Substitutions in a helical minibinder against a nuclear transport factor 2 family protein

One tryptophan stands out at the site considered here, the only one among the target residues that line it. The target is a nuclear transport factor 2 family protein, and the sequence shown may be one domain of it. The binder is a minibinder of 76 residues. Every pose and every outcome below is a computed view of the interface, not a measurement at the bench, and whether any of these designs really binds is unknown.

Target sequence: MTPPPRPPPPPPPPPPAASPPPPAAQTPPADVKAIEQVVESFRTSLINKDKPTYMDLFFSDKPEDIGWQYVSEDARLQDIRKAKPDAIKARQIPANNFIALIDGAVASPKPKEEKFSNTKIETDGDVASVSFDYSFHDDGVKTNWGKEMWQLIRTEQGWKIFSVVYSIRDSRSPAD
Starting binder sequence: DEMEFMSENRHFMVGRVLLADAKEALARGETDEADRKLKRAIDYFYAATGKGGNSAEAIRLMHEAQRLLDELRARR

Backbone model:
Amino acid sequence: MTPPPRPPPPPPPPPPAASPPPPAAQTPPADVKAIEQVVESFRTSLINKDKPTYMDLFFSDKPEDIGWQYVSEDARLQDIRKAKPDAIKARQIPANNFIALIDGAVASPKPKEEKFSNTKIETDGDVASVSFDYSFHDDGVKTNWGKEMWQLIRTEQGWKIFSVVYSIRDSRSPAD
Amino acid sequence: DEMEFMSENRHFMVGRVLLADAKEALARGETDEADRKLKRAIDYFYAATGKGGNSAEAIRLMHEAQRLLDELRARR
């Protein structure tokens, strides 16, 4: 006499689903991708010496409207001061602006290239920051490098660069 | 062909012209002209030390200009 089959036990509860990571609540995926495209277009427009594409990446075509500021690394500054004792870590130089970069590339027949690595993007969909390591290569030779940081704003014409700050290291700088 | 150095950063190009002109003034014995142009060349090379392919060369030429200026001033 076999006992009646017991109803099957309820399946074990599924393991608790790992809580989804908090949503990237202020980093929407479509905006991150669009900003990545701005970074890529900056890189390629410089390689291609494509001033119209380059200029369109910026919020304004007026150099005074766009932040563009270097900061010299300390050992590089010490070397500069051998020839210019009143040099400071960062001097506002109105002629040193985003247009000067592309104009220098267009005027030269030599290849000019920036390489980027370790790019980090933060945004809430209206404003953004980007940071990355950059190196500048002139005719295939790495001449300077550092950290670069952008602020961007979203307009009806897309994401636009509003400001750029960057450090400058070169062969005078410590290897790190 | 405007020479390859005319196709580079504008500040760097002006600095190079001033340095060349200063060397010509030195060769002519025009010491006040040379002093003025060497000082201006240093300032233009400093402005060219930002991002771009000329930055390292601008520092090198800045040092050359300063060396010439020191030699000029040592002669009284």

The tryptophan is the target's Trp68, on a strand, with the aromatic residues Tyr70, Phe136 and Tyr166 also at the site. The rest of the surface is mixed. Lys82, Lys84 and Arg91 bring positive charge, Asp79 brings negative charge, and Ile80, Ala83 and Leu101 are nonpolar. The starting design has no confident predicted pose on this surface, so its contacts cannot be listed. It serves as the first working design, and each mutant is compared with the working design of its moment.

The first mutant carries Met62Ile, in the binder's third helix. With no reliable pose, nothing can be said of what Met62 touches. The model predicts that the substitution weakens the interface with the target. Ile62 has no dependable contacts either, so the result goes unexplained, and the working design keeps Met62.

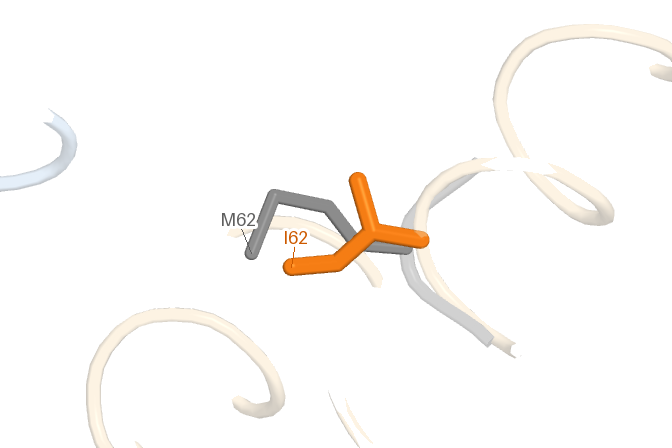
Close-up of Met62Ile, with the old side chain in gray and the new one in orange; no target residue, which would be blue, is close enough to be drawn. Here and below, any dashes link polar atoms that lie close in one sampled model; the discussion ignores those that don't recur across predictions.

The next mutant joins Ser7Tyr, in a loop near the start of the binder, to Met62Arg in the third helix. Neither original residue has an assignable contact. Together the two substitutions are predicted to decrease the binder's affinity for the target. The pose remains uncertain, the pair cannot be separated, and neither change is kept.

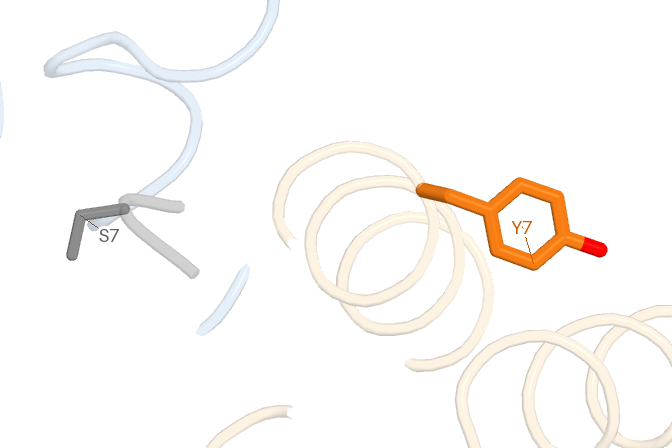
Close-up of Ser7Tyr, with no target residue close enough to be drawn.

His63Glu also lies in the third helix, and replaces a ring that can be neutral or positive with a negatively charged chain. The role of His63 is still undefined in the working design. The change is expected to hurt binding. Glu63 gains no contact that can be trusted, so the reason stays open, and His63 remains.

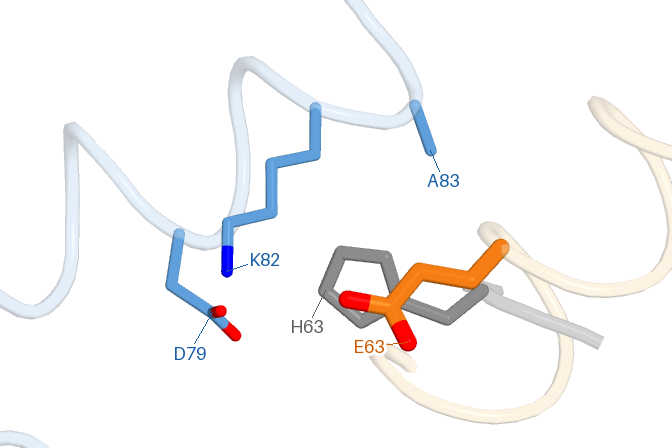
Close-up of His63Glu, with the target's Asp79, Lys82 and Ala83.

Lys51Gly and Met62Asn come together in the following mutant. Position 51 is in the loop between the second and third helices, where glycine removes the whole side chain; at position 62, asparagine replaces a flexible nonpolar chain with a short polar one. Neither old residue has a reliable contact. The model predicts a weaker interface with the target. No dependable pose emerges to show which substitution matters, and the working design is unchanged.

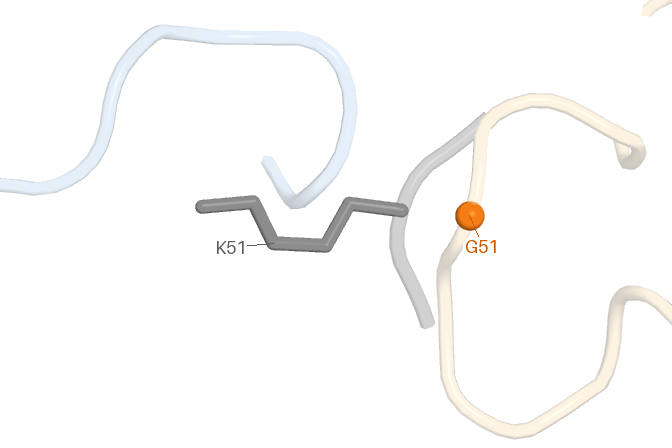
Close-up of Lys51Gly, with no target residue close enough to be drawn.

Another pair combines Ser7Asn, in the early loop, with Ile42Leu, in the second helix. The first exchanges one small polar residue for a somewhat larger one, and the second only moves a branch of a nonpolar chain. The contacts of Ser7 and Ile42 are unknown at this stage. Within the binder, the pair is predicted to decrease affinity for the target. The new residues have no confident placement, so the contacts offer no explanation, and both substitutions are dropped.

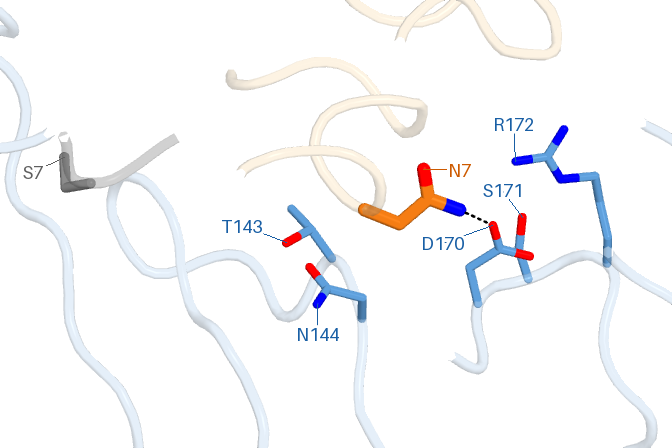
Close-up of Ser7Asn, with the target's Thr143, Asn144, Asp170, Ser171 and Arg172.

Ser55Thr and His63Gln both fall in the third helix. Threonine adds a methyl group to serine, while glutamine keeps some of histidine's hydrogen-bonding ability but loses its ring. Neither original residue has a settled contact. The combined change is predicted to hurt binding. The pose is still unreliable, the two effects cannot be told apart, and Ser55 and His63 stay.

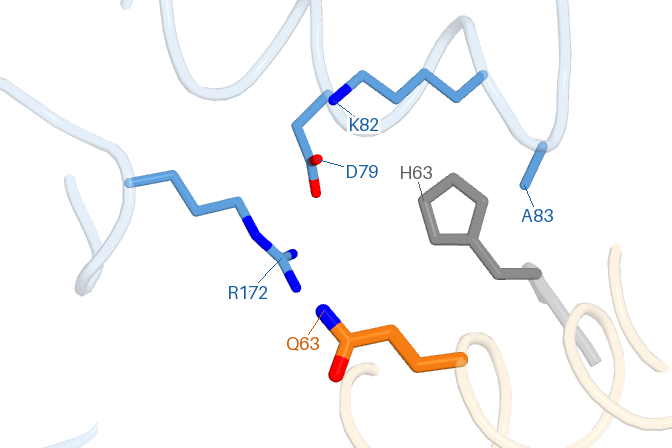
Close-up of His63Gln, with the target's Asp79, Lys82, Ala83 and Arg172.

Lys51Leu returns to the loop between the second and third helices, replacing a long charged side chain with a compact nonpolar one. Lys51 has no contact that can be assigned. The model predicts that this substitution greatly strengthens the interface with the target. A confident pose now appears, in which Leu51 rests against the target's Asn96. Leucine may suit this spot because, unlike lysine, it has no charge to strip of water. The mutant becomes the working design.

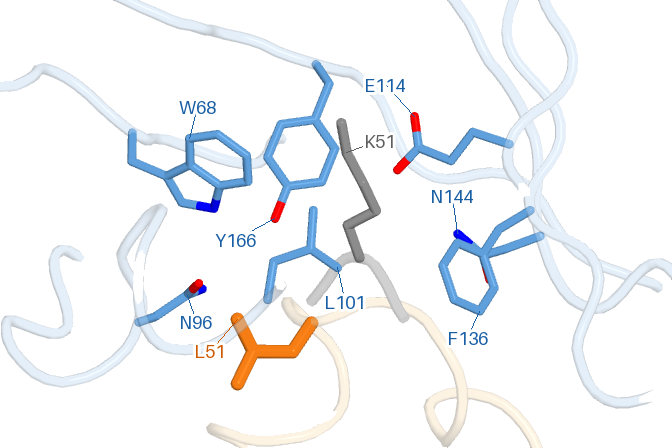
Close-up of Lys51Leu, with target residues including Trp68, Asn96, Leu101, Phe136 and Tyr166.

With a pose in hand, the contacts of the old residues can be read. Asp43, in the second helix, forms a salt bridge with the target's Lys84, and Asp43Ala removes the acid. The substitution is predicted to decrease the binder's affinity for the target. Ala43 makes only a marginal contact with Arg91, and the binder's Met62 loses its packing against Lys84. The likely reason is the loss of a negative charge facing a positive one. Asp43 is retained.

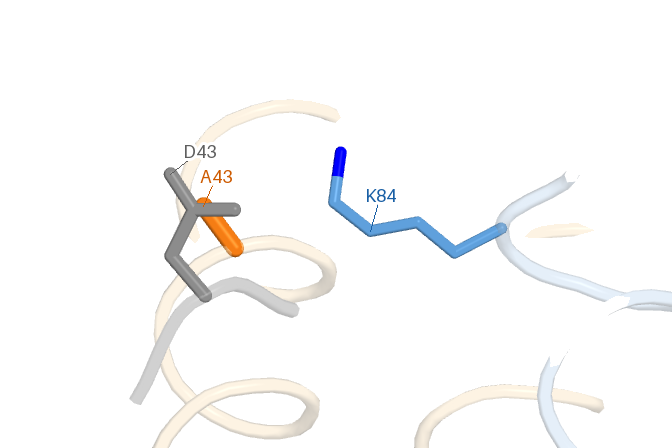
Close-up of Asp43Ala, with the target's Lys84.

Tyr46Leu and His63Arg are made together. Tyr46, in the second helix, lies against the target's Ile80, Lys84, Ala87 and Arg91, and its side chain hydrogen-bonds to the backbone of Ile88. His63 hydrogen-bonds to Asp79, both side chain and backbone, and packs against Asp79, Lys82 and Ala83. The double change is predicted to hurt binding severely. The confident pose is lost, and with it every contact that could be compared. Leucine lacks tyrosine's ring and hydroxyl, which may contribute, but the pair does not isolate that effect. Neither substitution is carried forward.

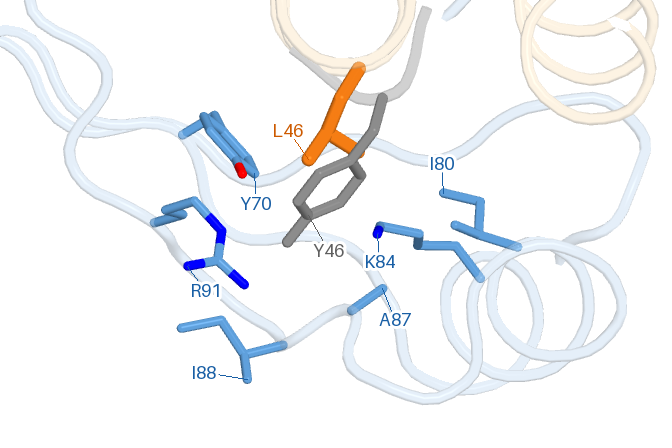
Close-up of Tyr46Leu, with the target's Tyr70, Ile80, Lys84, Ala87, Ile88 and Arg91.

Ile59Phe sits in the third helix, where Ile59 packs against the target's Arg76, Ile80 and Arg172. The model predicts that the substitution weakens the interface with the target by a large margin. Phe59 has no confident placement. Both side chains are nonpolar, so size is the more plausible difference: the bulkier ring may not fit where isoleucine does. The working design keeps Ile59.

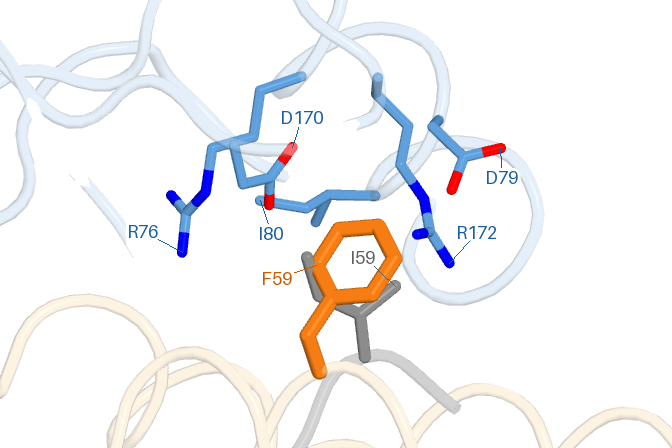
Close-up of Ile59Phe, with the target's Arg76, Asp79, Ile80, Asp170 and Arg172.

Tyr46Lys tests position 46 alone. The tyrosine still packs against the target's Ile80, Lys84, Ala87 and Arg91 and hydrogen-bonds to the backbone of Ile88. Within the binder, the change is predicted to decrease affinity for the target sharply. No reliable contact remains for Lys46. Lysine gives up the aromatic ring, and its positive charge would probably be unwelcome near Lys84 and Arg91. The substitution is set aside.

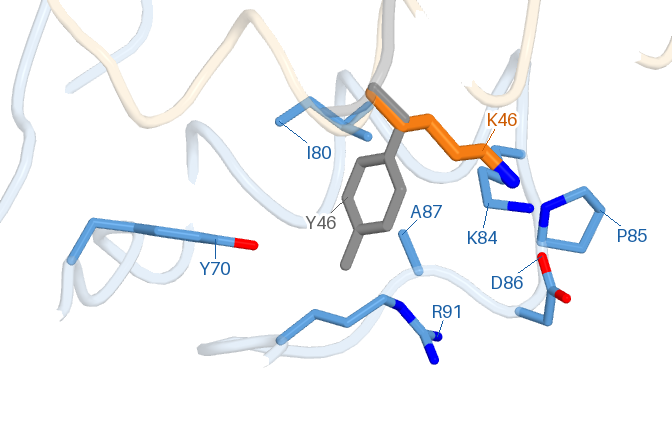
Close-up of Tyr46Lys, with target residues including Ile80, Lys84, Ala87 and Arg91.

Tyr46Asn places a short, uncharged polar side chain at the same position, giving up the same packing and the same hydrogen bond to Ile88. It too is expected to hurt binding badly. The pose again becomes unreliable. Since asparagine carries no charge, repulsion cannot be the whole account of position 46; the loss of the broad aromatic surface is a simpler inference. Tyr46 stays.

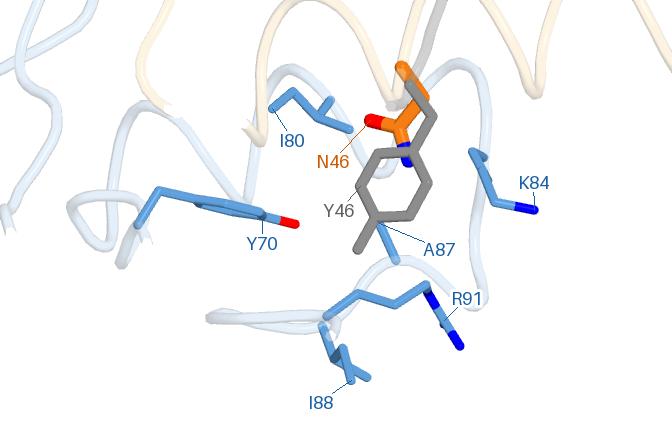
Close-up of Tyr46Asn, with the target's Tyr70, Ile80, Lys84, Ala87, Ile88 and Arg91.

Asn9Tyr lies in the binder's first helix, where Asn9 has no steady contact with the target. The model predicts that the substitution strengthens the interface. Tyr9 does not make a steady contact either. Instead the pose shifts: the binder's Glu8 comes to pack against the target's Asn96, while His63 loses its packing against Ala83. These small exchanges do not clearly explain the gain. The mutant becomes the working design.

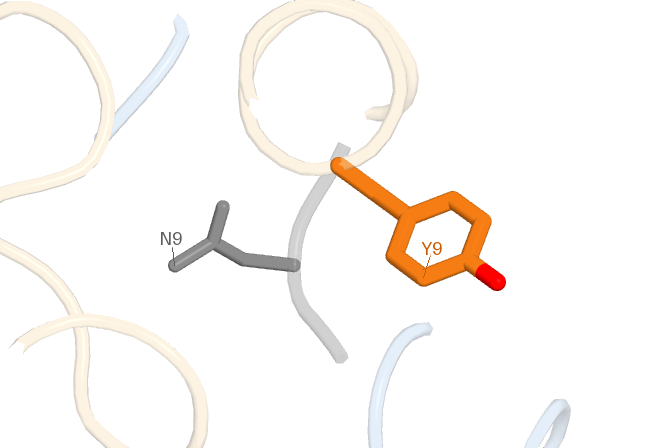
Close-up of Asn9Tyr, with no target residue close enough to be drawn.

Tyr46Asp and Ala47Trp alter neighbors in the second helix. In the shifted pose Tyr46 packs against the target's Lys84, Ala87 and Arg91 and keeps its hydrogen bond to the backbone of Ile88; Ala47 only grazes Arg91 and Ile93. Together the substitutions are predicted to decrease the binder's affinity for the target greatly. Neither new residue has a confident position. An acid might be expected to welcome the nearby lysine and arginine, but any such attraction does not rescue the pair. The large tryptophan may also disturb the fit, and the two effects remain entangled. Both changes are rejected.

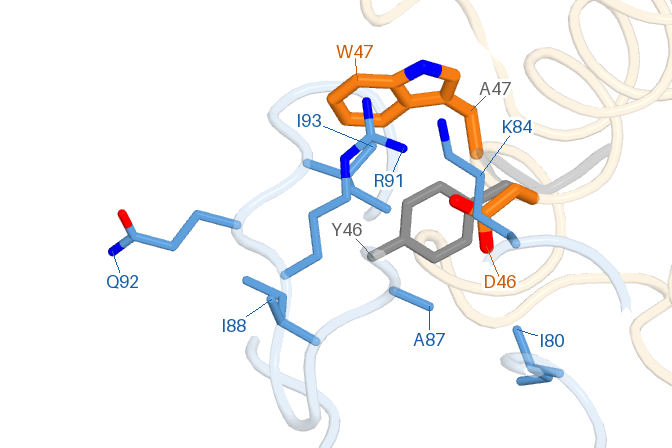
Close-up of Tyr46Asp/Ala47Trp, with target residues including Ile80, Lys84, Ala87, Ile88, Arg91 and Ile93.

Leu51Lys restores the original lysine in the loop. Leu51 now packs against the target's Asn96, Ala100 and Leu101. The reversal is predicted to hurt binding, although the pose survives. Lys51 forms salt bridges with Glu114 and Glu148, packs against Glu114, Tyr134 and Tyr166, and hydrogen-bonds through its own backbone to Asn144 and Tyr166. Elsewhere, the binder's Thr49 gains a hydrogen bond to Tyr70 but loses its packing on Ile80, and Gly50 loses its backbone hydrogen bond to Tyr166. The new charge pairs may not repay the cost of stripping water from lysine. Leu51 is kept.

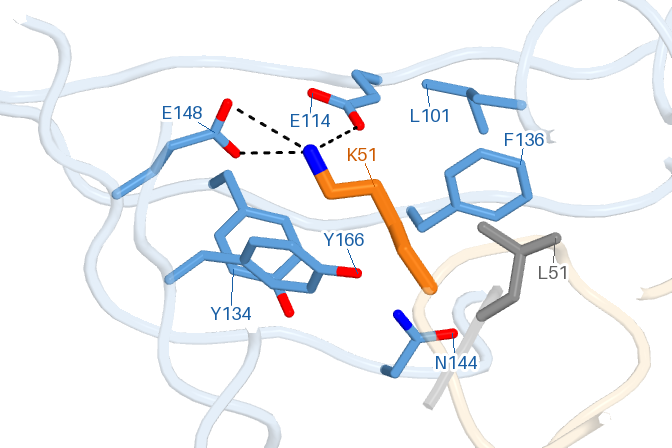
Close-up of Leu51Lys, with target residues including Leu101, Glu114, Tyr134, Glu148 and Tyr166.

Tyr46Thr retains a hydroxyl group but removes the aromatic ring. The old tyrosine packs against the target's Lys84, Ala87 and Arg91 and hydrogen-bonds to the backbone of Ile88. The model predicts a far weaker interface with the target. Thr46 has no dependable contacts. A hydroxyl on a small side chain is evidently no substitute in the model, probably because the ring's surface is missing. The working design retains Tyr46.

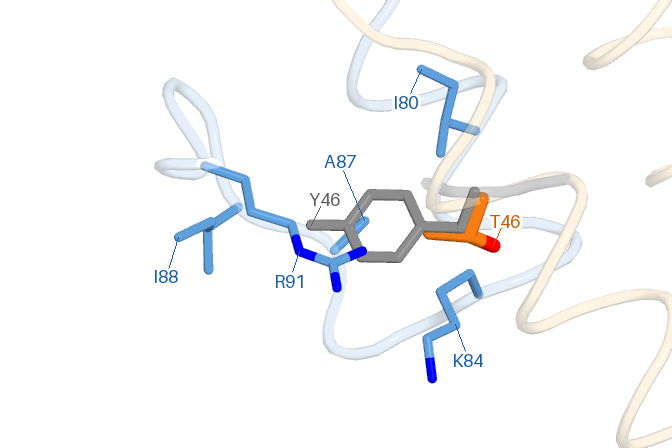
Close-up of Tyr46Thr, with the target's Ile80, Lys84, Ala87, Ile88 and Arg91.

Gln66Arg and Leu72Ala both lie in the third helix. Gln66 packs against the target's Ala83, whereas Leu72 has no steady contact. Within the binder, the pair is predicted to increase affinity for the target. Arg66 keeps the packing on Ala83 and adds a side-chain hydrogen bond to that residue's backbone; Ala72 still touches nothing steadily, and His63 regains its packing on Ala83. Arginine's longer polar chain may help, but the pair does not isolate its contribution. Both substitutions enter the working design.

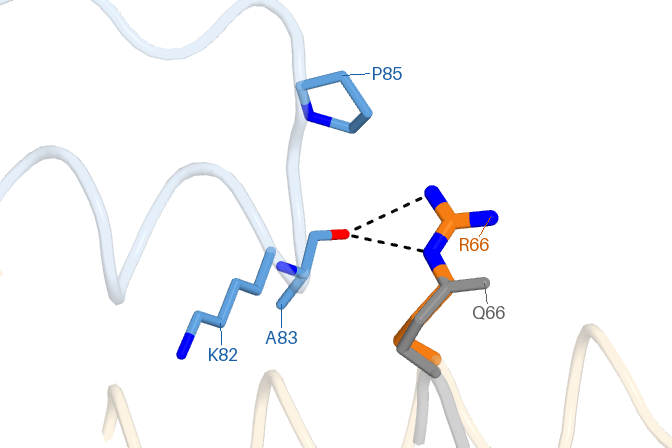
Close-up of Gln66Arg, with the target's Lys82, Ala83 and Pro85.

This last mutant is the best design overall, predicted to be far better than the start. It carries Asn9Tyr, Lys51Leu, Gln66Arg and Leu72Ala, and its modelled interface is confident.

Final binder sequence: DEMEFMSEYRHFMVGRVLLADAKEALARGETDEADRKLKRAIDYFYAATGLGGNSAEAIRLMHEARRLLDEARARR

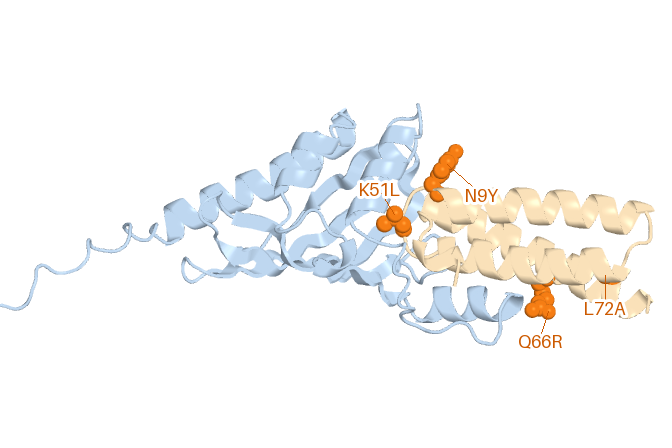
The whole final complex, with the target in pale blue, the binder in pale orange and the side chains that differ from the start as orange spheres.

What the predictions favor on this target is a binder that matches each patch with its own chemistry. In the loop between the second and third helices, position 51 favors leucine, which in the final pose packs against the target's Trp68, Ala100 and Leu101. Lysine there is predicted to be worse even when it finds acidic partners; glycine was tried only alongside another change. In the second helix, position 46 favors tyrosine, which combines aromatic surface with a hydrogen bond to the backbone of Ile88. Lysine, asparagine and threonine each lose the confident pose on their own, as do leucine and aspartate in pairs. Position 43 favors an acid to meet Lys84.

In the third helix, Ile59 fits between Arg76, Ile80 and Arg172, and the larger phenylalanine is best avoided. Met62 packs against Ile80, Ala83 and Lys84; isoleucine is predicted to be worse there, while arginine and asparagine were tested only in pairs. His63 suits Asp79, and glutamate, which would bring like charge near it, is disfavored. Arginine at position 66 is promising, though its benefit is not separated from that of Leu72Ala. Tyrosine at position 9 is favored without a contact to explain it. The safest course is to preserve the leucine, the tyrosine and the acid facing Lys84, and to avoid burying unneeded charge or adding bulk where the fit is already close.